Q: What chemical problem does this site on the UPF0102 protein DFP95_101502 pose for a nanobody?

The target sequence is: MGEDSSYRLSPSPASAKNSRAAVGKAGEEVAAAHLLQSGYSVEARNWRCRSGEIDLIALDGTTLVVVEVRSRTNPTRFGTAVEAVTPRKCRQVRELATIYLKQRGNAPRSIRFDVVAVTFRDDGSVMEIKHIEGAF

The starting nanobody is: QVQLQESGGGLVQAGGSLRLSCVASGRTLEDALNVWFRQAPGKERKFVAAIAGGVTIYAESVKGRFTISRDNAKNTVHLQMNSLKPEDTAVYYCHSLALGKYNQYWGKGTQVTVSS

This is the structural model for those sequences.
């Protein structure tokens, strides 16, 4: 898997709008494309219910994969996105997955919880995509 | 009902160019992750390129030769294919993933044949 998707994030809107929200949206878009490039199918993007939201739900063969996406533009100061995922967030995502599975109706053969961490350079290009299978 | 229709395929000599188009009806492509896949005879469908918001991603085998773009006014996604090689011969499929559950759509595909 090439890390060098060197095409930059469309600029300007980030500087004119909430940069954090724009980076988060871009990260989710990159993560979804990464999954497709890696041979997954994507079953849902930004699935929502009363209790919250799951960023991505995908299939890796017969395994249903619930993906939490972490995005940042500062690669040097702090740890990986995995280090930023709190136990509370992990519990929340697992609870949301239970609700999703009830609505789905068909149980998958297995379920996995992954993190996809996307780091952008200051110019908006993708610096790194780190995909951590079974992260929680 | 959402429908995707590809066009622009055909026969071209190696080194030539083609421009594929995917026009959507029933839903805007602007908010979706839009993807081109291709499937060569006897092989599995493979990722070619994706565009979402301001982000584009390319398979390594097409980087520098293909460019994905979106025309929101015409609700159309394009794939500009330059420097075509016989290995690019495949049926090209447009794929669109809208937000939410099961909001994904496939076109019927367009044949691209690159002769030596």
């Amino acid at each position: 898997m090439g890390e060098d998707s060197s095409y930059r994030l469309s600029p300007s809107p980030a500087s004119a709008k909430n940069s954090r929200a724009a980076v988060g949206k871009a990260g989710e878009e990159v993560a979804a494309a990464h999954l497709l490039q890696s041979g997954y199918s994507v079953e849902a993007r930004n699935w929502r219910c009363r209790s919250g939201e799951i960023d991505l739900i995908a299939l890796d063969g017969t395994t249903l994969v619930v993906v939490e996406v972490r995005s940042r533009t500062n690669p040097t100061r702090f740890g990986t996105a995995v280090e930023a995922v709190t136990p509370r967030k992990c519990r929340q995502v697992r609870e949301l997955a239970t609700i999703y599975l009830k609505q789905r109706g068909n149980a998958p053969r297995s379920i996995r919880f992954d993190v996809v961490a996307v780091t952008f350079r200051d110019d908006g290009s993708v610096m790194e995509i780190k995909h951590i299978e079974g992260a929680f | 009902q959402v429908q995707l229709q590809e066009s622009g395929g055909g026969l071209v000599q190696a080194g030539g160019s083609l421009r594929l188009s995917c026009v959507a009806s029933g839903r805007t492509l602007e908010d979706a992750l839009n993807v081109w896949f291709r499937q060569a005879p006897g092989k599995e469908r493979k990722f070619v390129a994706a565009i979402a918001g301001g982000v584009t991603i390319y398979a390594e085998s097409v980087k520098g030769r293909f460019t994905i773009s979106r025309d929101n006014a015409k609700n159309t996604v394009h794939l500009q294919m330059n420097s075509l090689k016989p290995e690019d011969t495949a049926v090209y499929y447009c794929h669109s993933l809208a937000l939410g559950k099961y909001n994904q759509y496939w076109g019927k595909g367009t044949q691209v044949t690159v002769s030596s």

A: The site sets a helix bearing nonpolar side chains beside a strand bearing charged ones, so a binder must cover a greasy surface while satisfying polar groups. All structures and binding effects here are computed, and none is measured. Numbering runs sequentially along each chain, without an antibody scheme. Each mutant is compared with the reference, the best design so far.

Q: What happens with leucine 33 to tyrosine plus valine 35 to methionine, in the binder's CDR1?

A: The pair is expected to hurt binding badly. Leu33 rests against the target's Ala32, Ala33 and Leu36, while Val35 only grazes Leu36. The mutant has no reliably modelled complex. Larger side chains may crowd the helix, but neither mutation can be blamed individually.

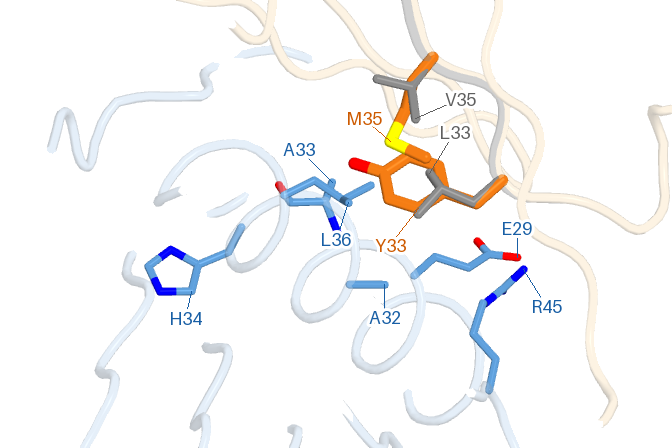
Leucine 33 to tyrosine and valine 35 to methionine are overlaid on the reference pose near target Ala32, Ala33 and Leu36, with old side chains gray, new ones orange and target residues blue. Each close-up shows one of several predicted models, with close polar atoms joined by dashes; the text counts only contacts that most of the models share.

Q: And leucine 97 to isoleucine, in CDR3?

A: Predicted binding is about unchanged, so leucine stays. Both residues contact the target's Val42 and make a backbone hydrogen bond to Arg45. Isoleucine adds packing against Leu36 and Arg45, and binder Ile57 picks up target Tyr7, without evident benefit.

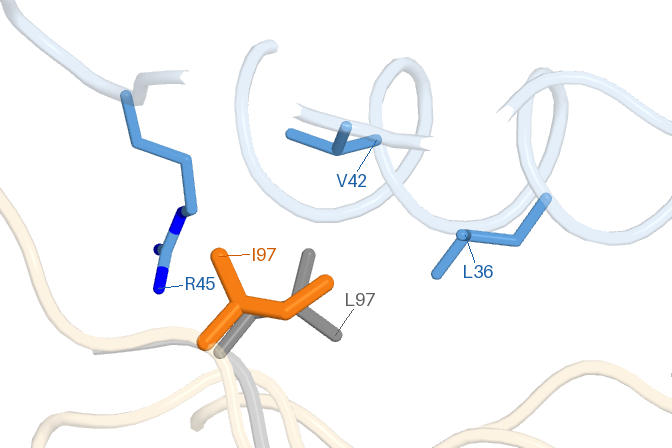
Leucine 97 to isoleucine is shown with target Leu36, Val42 and Arg45.

Q: What about threonine 56 to isoleucine, in CDR2?

A: It is expected to make little difference to this reference and is not kept. Threonine skims the target's Ser5 and Tyr7, and isoleucine only brushes Tyr7.

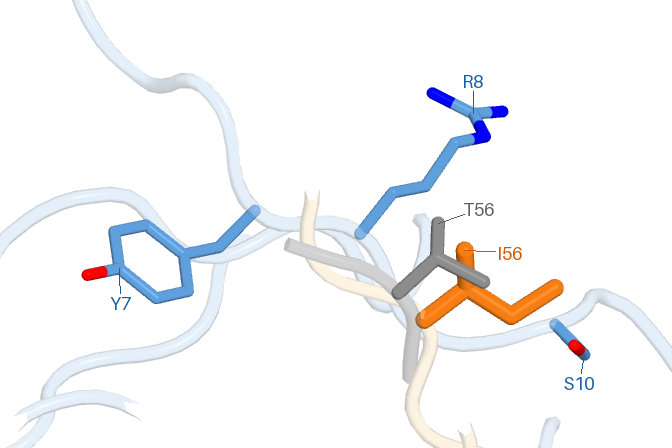
Threonine 56 to isoleucine appears beside target Tyr7, Arg8 and Ser10.

Q: How does glycine 100 to alanine, in CDR3, fare?

A: It is predicted to hurt severely. Gly100 makes a backbone-to-backbone hydrogen bond with the target's Arg45, and the mutant cannot be placed with confidence. Perhaps the bond needs a backbone shape that favors glycine, or leaves no room for a methyl group.

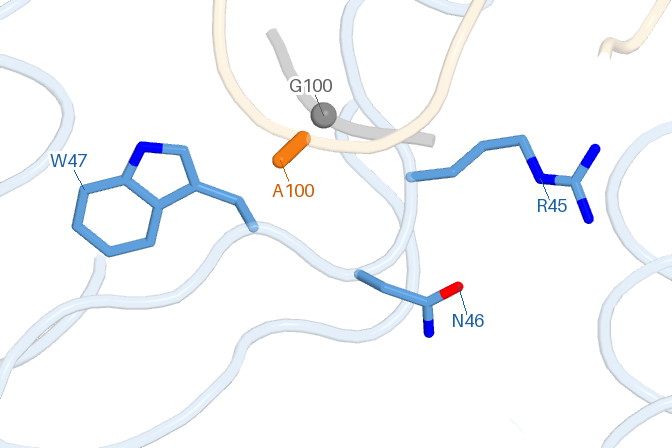
Glycine 100 to alanine is drawn with target Arg45, Asn46 and Trp47.

Q: And its neighbor, lysine 101 to glutamate?

A: This is expected to hurt. Lys101 lies against the target's Trp47 and Tyr100, whereas the mutant's placement is uncertain. A shorter, negative side chain may cover those rings poorly and repel the target's nearby Glu43.

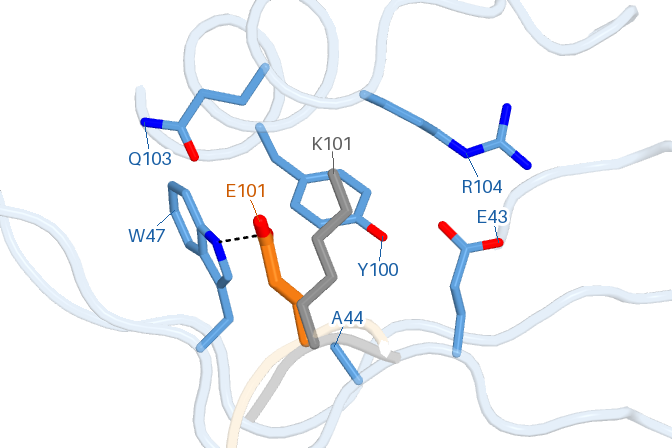
Lysine 101 to glutamate is shown near target Glu43, Trp47 and Tyr100.

Q: What of leucine 97 to glycine with tyrosine 102 to tryptophan, both in CDR3?

A: Together they are expected to hurt greatly. In the reference, Leu97 contacts target Val42, while Tyr102 lies against target Glu43 and pairs with its backbone. No dependable complex emerges for the mutant. Lost leucine packing is a plausible cause, though the two effects are entangled.

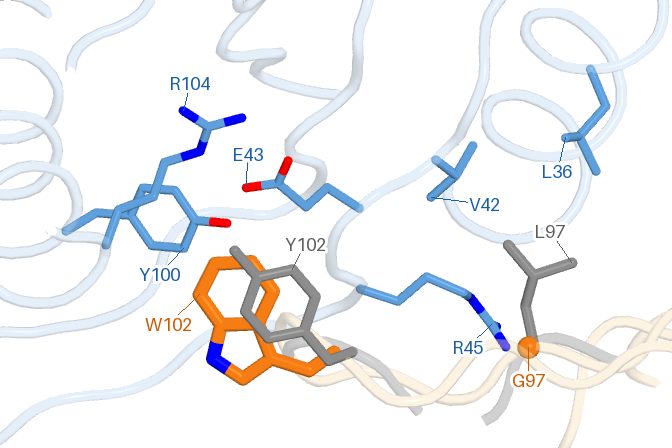
Leucine 97 to glycine and tyrosine 102 to tryptophan are overlaid on the reference pose near target Val42, Glu43 and Arg45.

Q: What does isoleucine 57 to methionine do in CDR2?

A: It is expected to help, and this mutant becomes the reference. Methionine keeps isoleucine's contacts with the target's Val30 and Ala33 and also reaches His34. Its longer, flexible nonpolar chain probably follows the helix surface better.

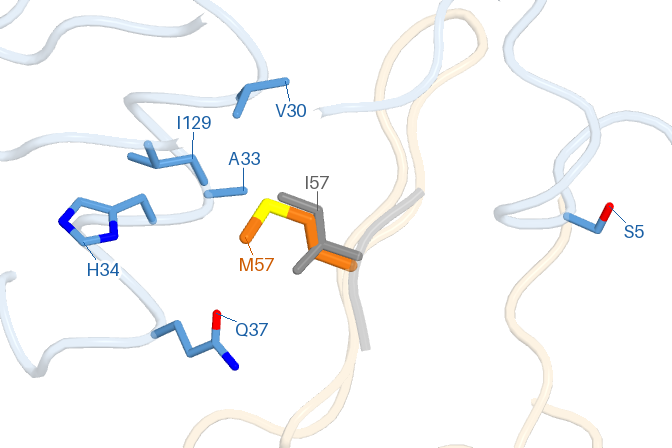
Isoleucine 57 to methionine appears with target Val30, Ala33 and His34.

Q: And tyrosine 102 to tryptophan alone?

A: The prediction is that it hurts. Tryptophan preserves the packing and backbone bond with target Glu43 and adds contact with Arg104, so the contacts do not explain the loss. The setback is smaller than the earlier pair's, suggesting that removing Leu97 contributes there, although the references differ.

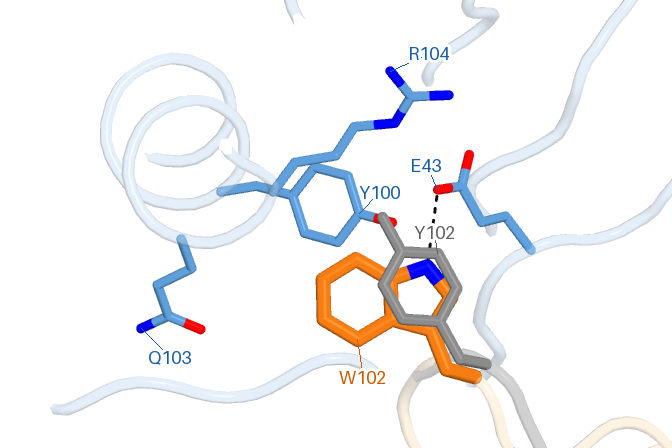
Tyrosine 102 to tryptophan is drawn beside target Glu43 and Arg104.

Q: What about threonine 56 to isoleucine, now alongside Met57?

A: Here it is expected to help greatly, and it joins the reference. Its own contacts remain faint: threonine grazes the target's Ser5 and Ser6, and isoleucine grazes Ser6, Tyr7 and Arg8. Elsewhere, binder Val55 gains packing against target Glu29, and binder Gln104 now contacts target Glu43 and hydrogen-bonds to its backbone. The benefit may come from a shift in how the nanobody sits. Since the same mutation is neutral beside Ile57, it appears to depend on its neighbor.

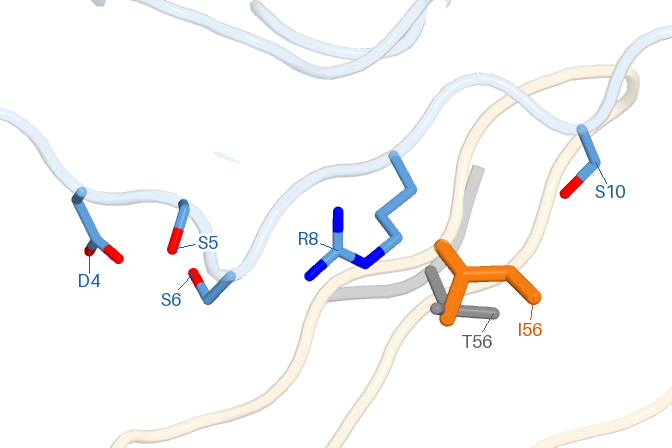
Threonine 56 to isoleucine is shown with target Ser5, Ser6, Arg8 and Ser10.

Q: How do lysine 101 to tyrosine and tyrosine 102 to glycine fare together?

A: They are predicted to help, and both enter the reference. Tyr101 keeps lysine's contact with the target's Tyr100 and trades Trp47 for Glu43 and Ala44. Gly102 only brushes Glu43, giving up the earlier packing and backbone bond. The new ring may offer a broader packing surface while glycine lets the loop adjust, but neither earns separate credit.

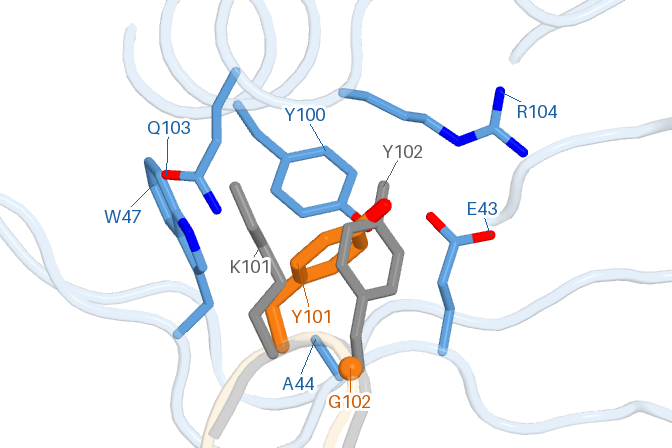
Lysine 101 to tyrosine and tyrosine 102 to glycine appear near target Glu43, Ala44, Trp47 and Tyr100.

Q: What happens with leucine 33 to tryptophan plus isoleucine 56 to aspartate?

A: This combination is expected to hurt badly. In the current reference, Leu33 meets target Ala32 and Ile56 meets target Ser10, but the mutant finds no convincing fit. A bulky ring against the helix, a charge replacing nonpolar packing, or both could be responsible.

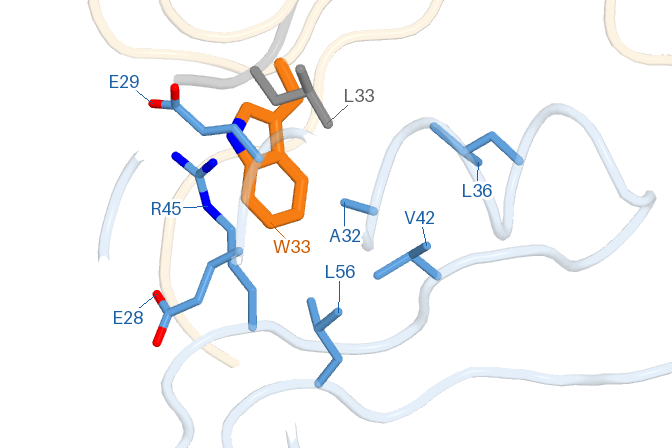
Leucine 33 to tryptophan is drawn with target Glu29, Ala32 and Leu36.

Q: And glycine 100 to serine?

A: Serine hurts predicted binding severely. Glycine's backbone bond to target Arg45 gives way to an uncertain complex. As with alanine, even a small side chain seems poorly tolerated.

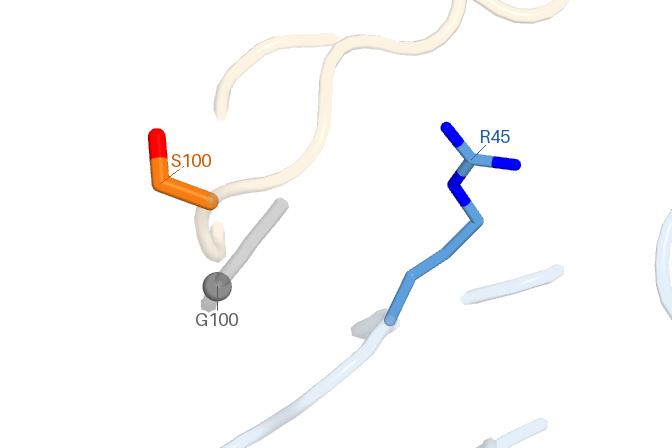
Glycine 100 to serine is shown beside target Arg45.

Q: What about tyrosine 58 to serine in CDR2, with glutamine 104 to histidine in CDR3?

A: The pair is expected to hurt a great deal. Tyr58 lightly touches the target's Asp4, Ser5, Ser6 and Gln37, and serine retains only the latter two. His104 keeps glutamine's interactions with target Glu43 and adds a hydrogen bond to the backbone of Val42. Target Leu36 meanwhile loses binder Leu97 and gains binder Leu33. These modest changes do not explain so large a loss.

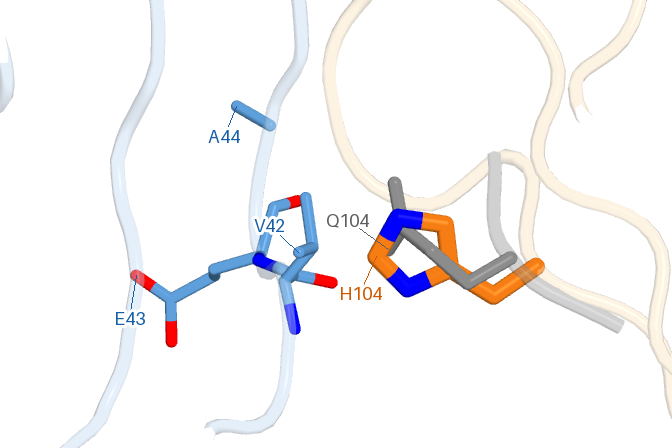
Glutamine 104 to histidine appears with target Val42, Glu43 and Ala44.

Q: What does leucine 97 to glutamate do?

A: It is predicted to hurt sharply. Leu97 nestles against the target's Leu36 and Val42 and makes a backbone bond to Arg45, while the mutant has no trustworthy placement. Since isoleucine is tolerated, the likely problem is burying a charge against nonpolar side chains.

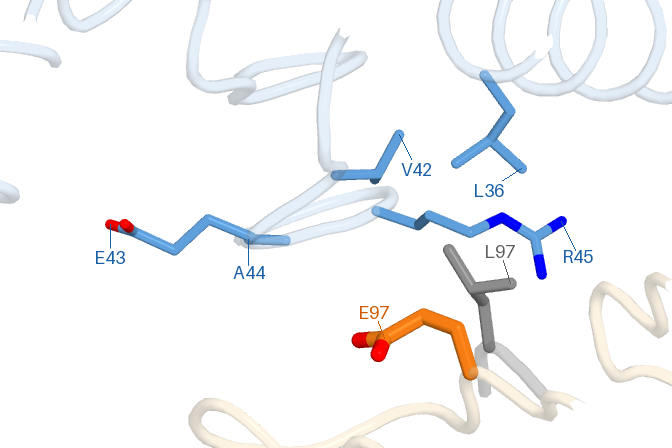
Leucine 97 to glutamate is overlaid on the reference pose near target Leu36, Val42 and Arg45.

Q: And glycine 100 to threonine with tyrosine 101 to threonine?

A: These are expected to hurt heavily. Gly100 bonds to target Arg45, and Tyr101 covers target Glu43, Ala44 and Tyr100, but the mutant cannot be positioned reliably. Losing glycine could suffice, given alanine and serine, though losing the ring may contribute.

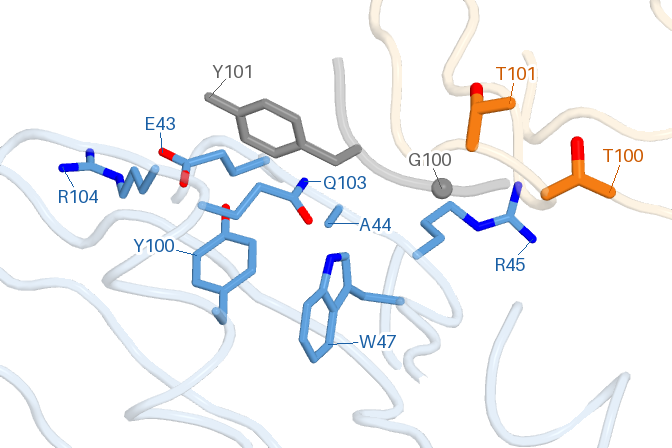
Glycine 100 to threonine and tyrosine 101 to threonine are overlaid on the reference pose near target Glu43, Ala44, Arg45 and Tyr100.

Q: Which design comes out best overall?

A: The one carrying Ile56, Met57, Tyr101 and Gly102. It is predicted to bind far better than the start, with a confidently modelled interface.

Its sequence is: QVQLQESGGGLVQAGGSLRLSCVASGRTLEDALNVWFRQAPGKERKFVAAIAGGVIMYAESVKGRFTISRDNAKNTVHLQMNSLKPEDTAVYYCHSLALGYGNQYWGKGTQVTVSS

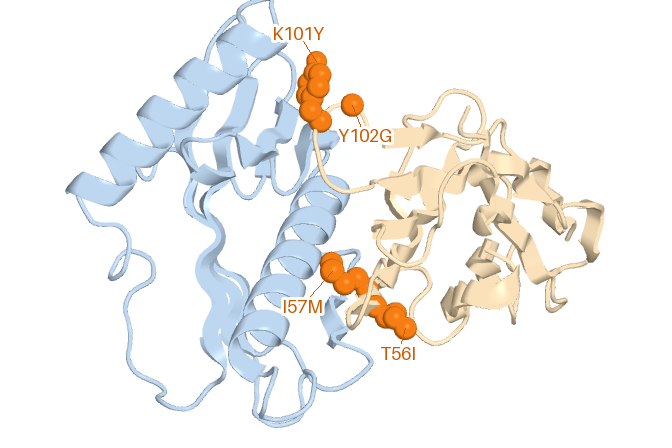
The whole final complex shows the target in pale blue and the binder in pale orange, with side chains that differ from the start as orange spheres.

Q: So what does this target want from a binder?

A: The predictions favor nonpolar coverage of the helix and the segment near the target's N-terminus. The binder's Leu33, Ala52, Val55 and framework residues Phe37 and Phe47 line the helix. Methionine is favored at 57, where it ends up against target Tyr7 and Ala33, and isoleucine at 56 is favored in its company.

Along the target's strand, the models favor leucine or isoleucine at binder position 97 and glycine at 100, both making backbone bonds to target Arg45. Binder Leu99 and Gln104 add contacts there, and Tyr101 with Gly102 is favored as a pair.

They disfavor alanine or serine at 100, glutamate at 97 or 101, and tryptophan at 102. Large rings at 33, aspartate at 56, and serine at 58 with histidine at 104 also warrant caution, although that evidence comes only from paired mutations.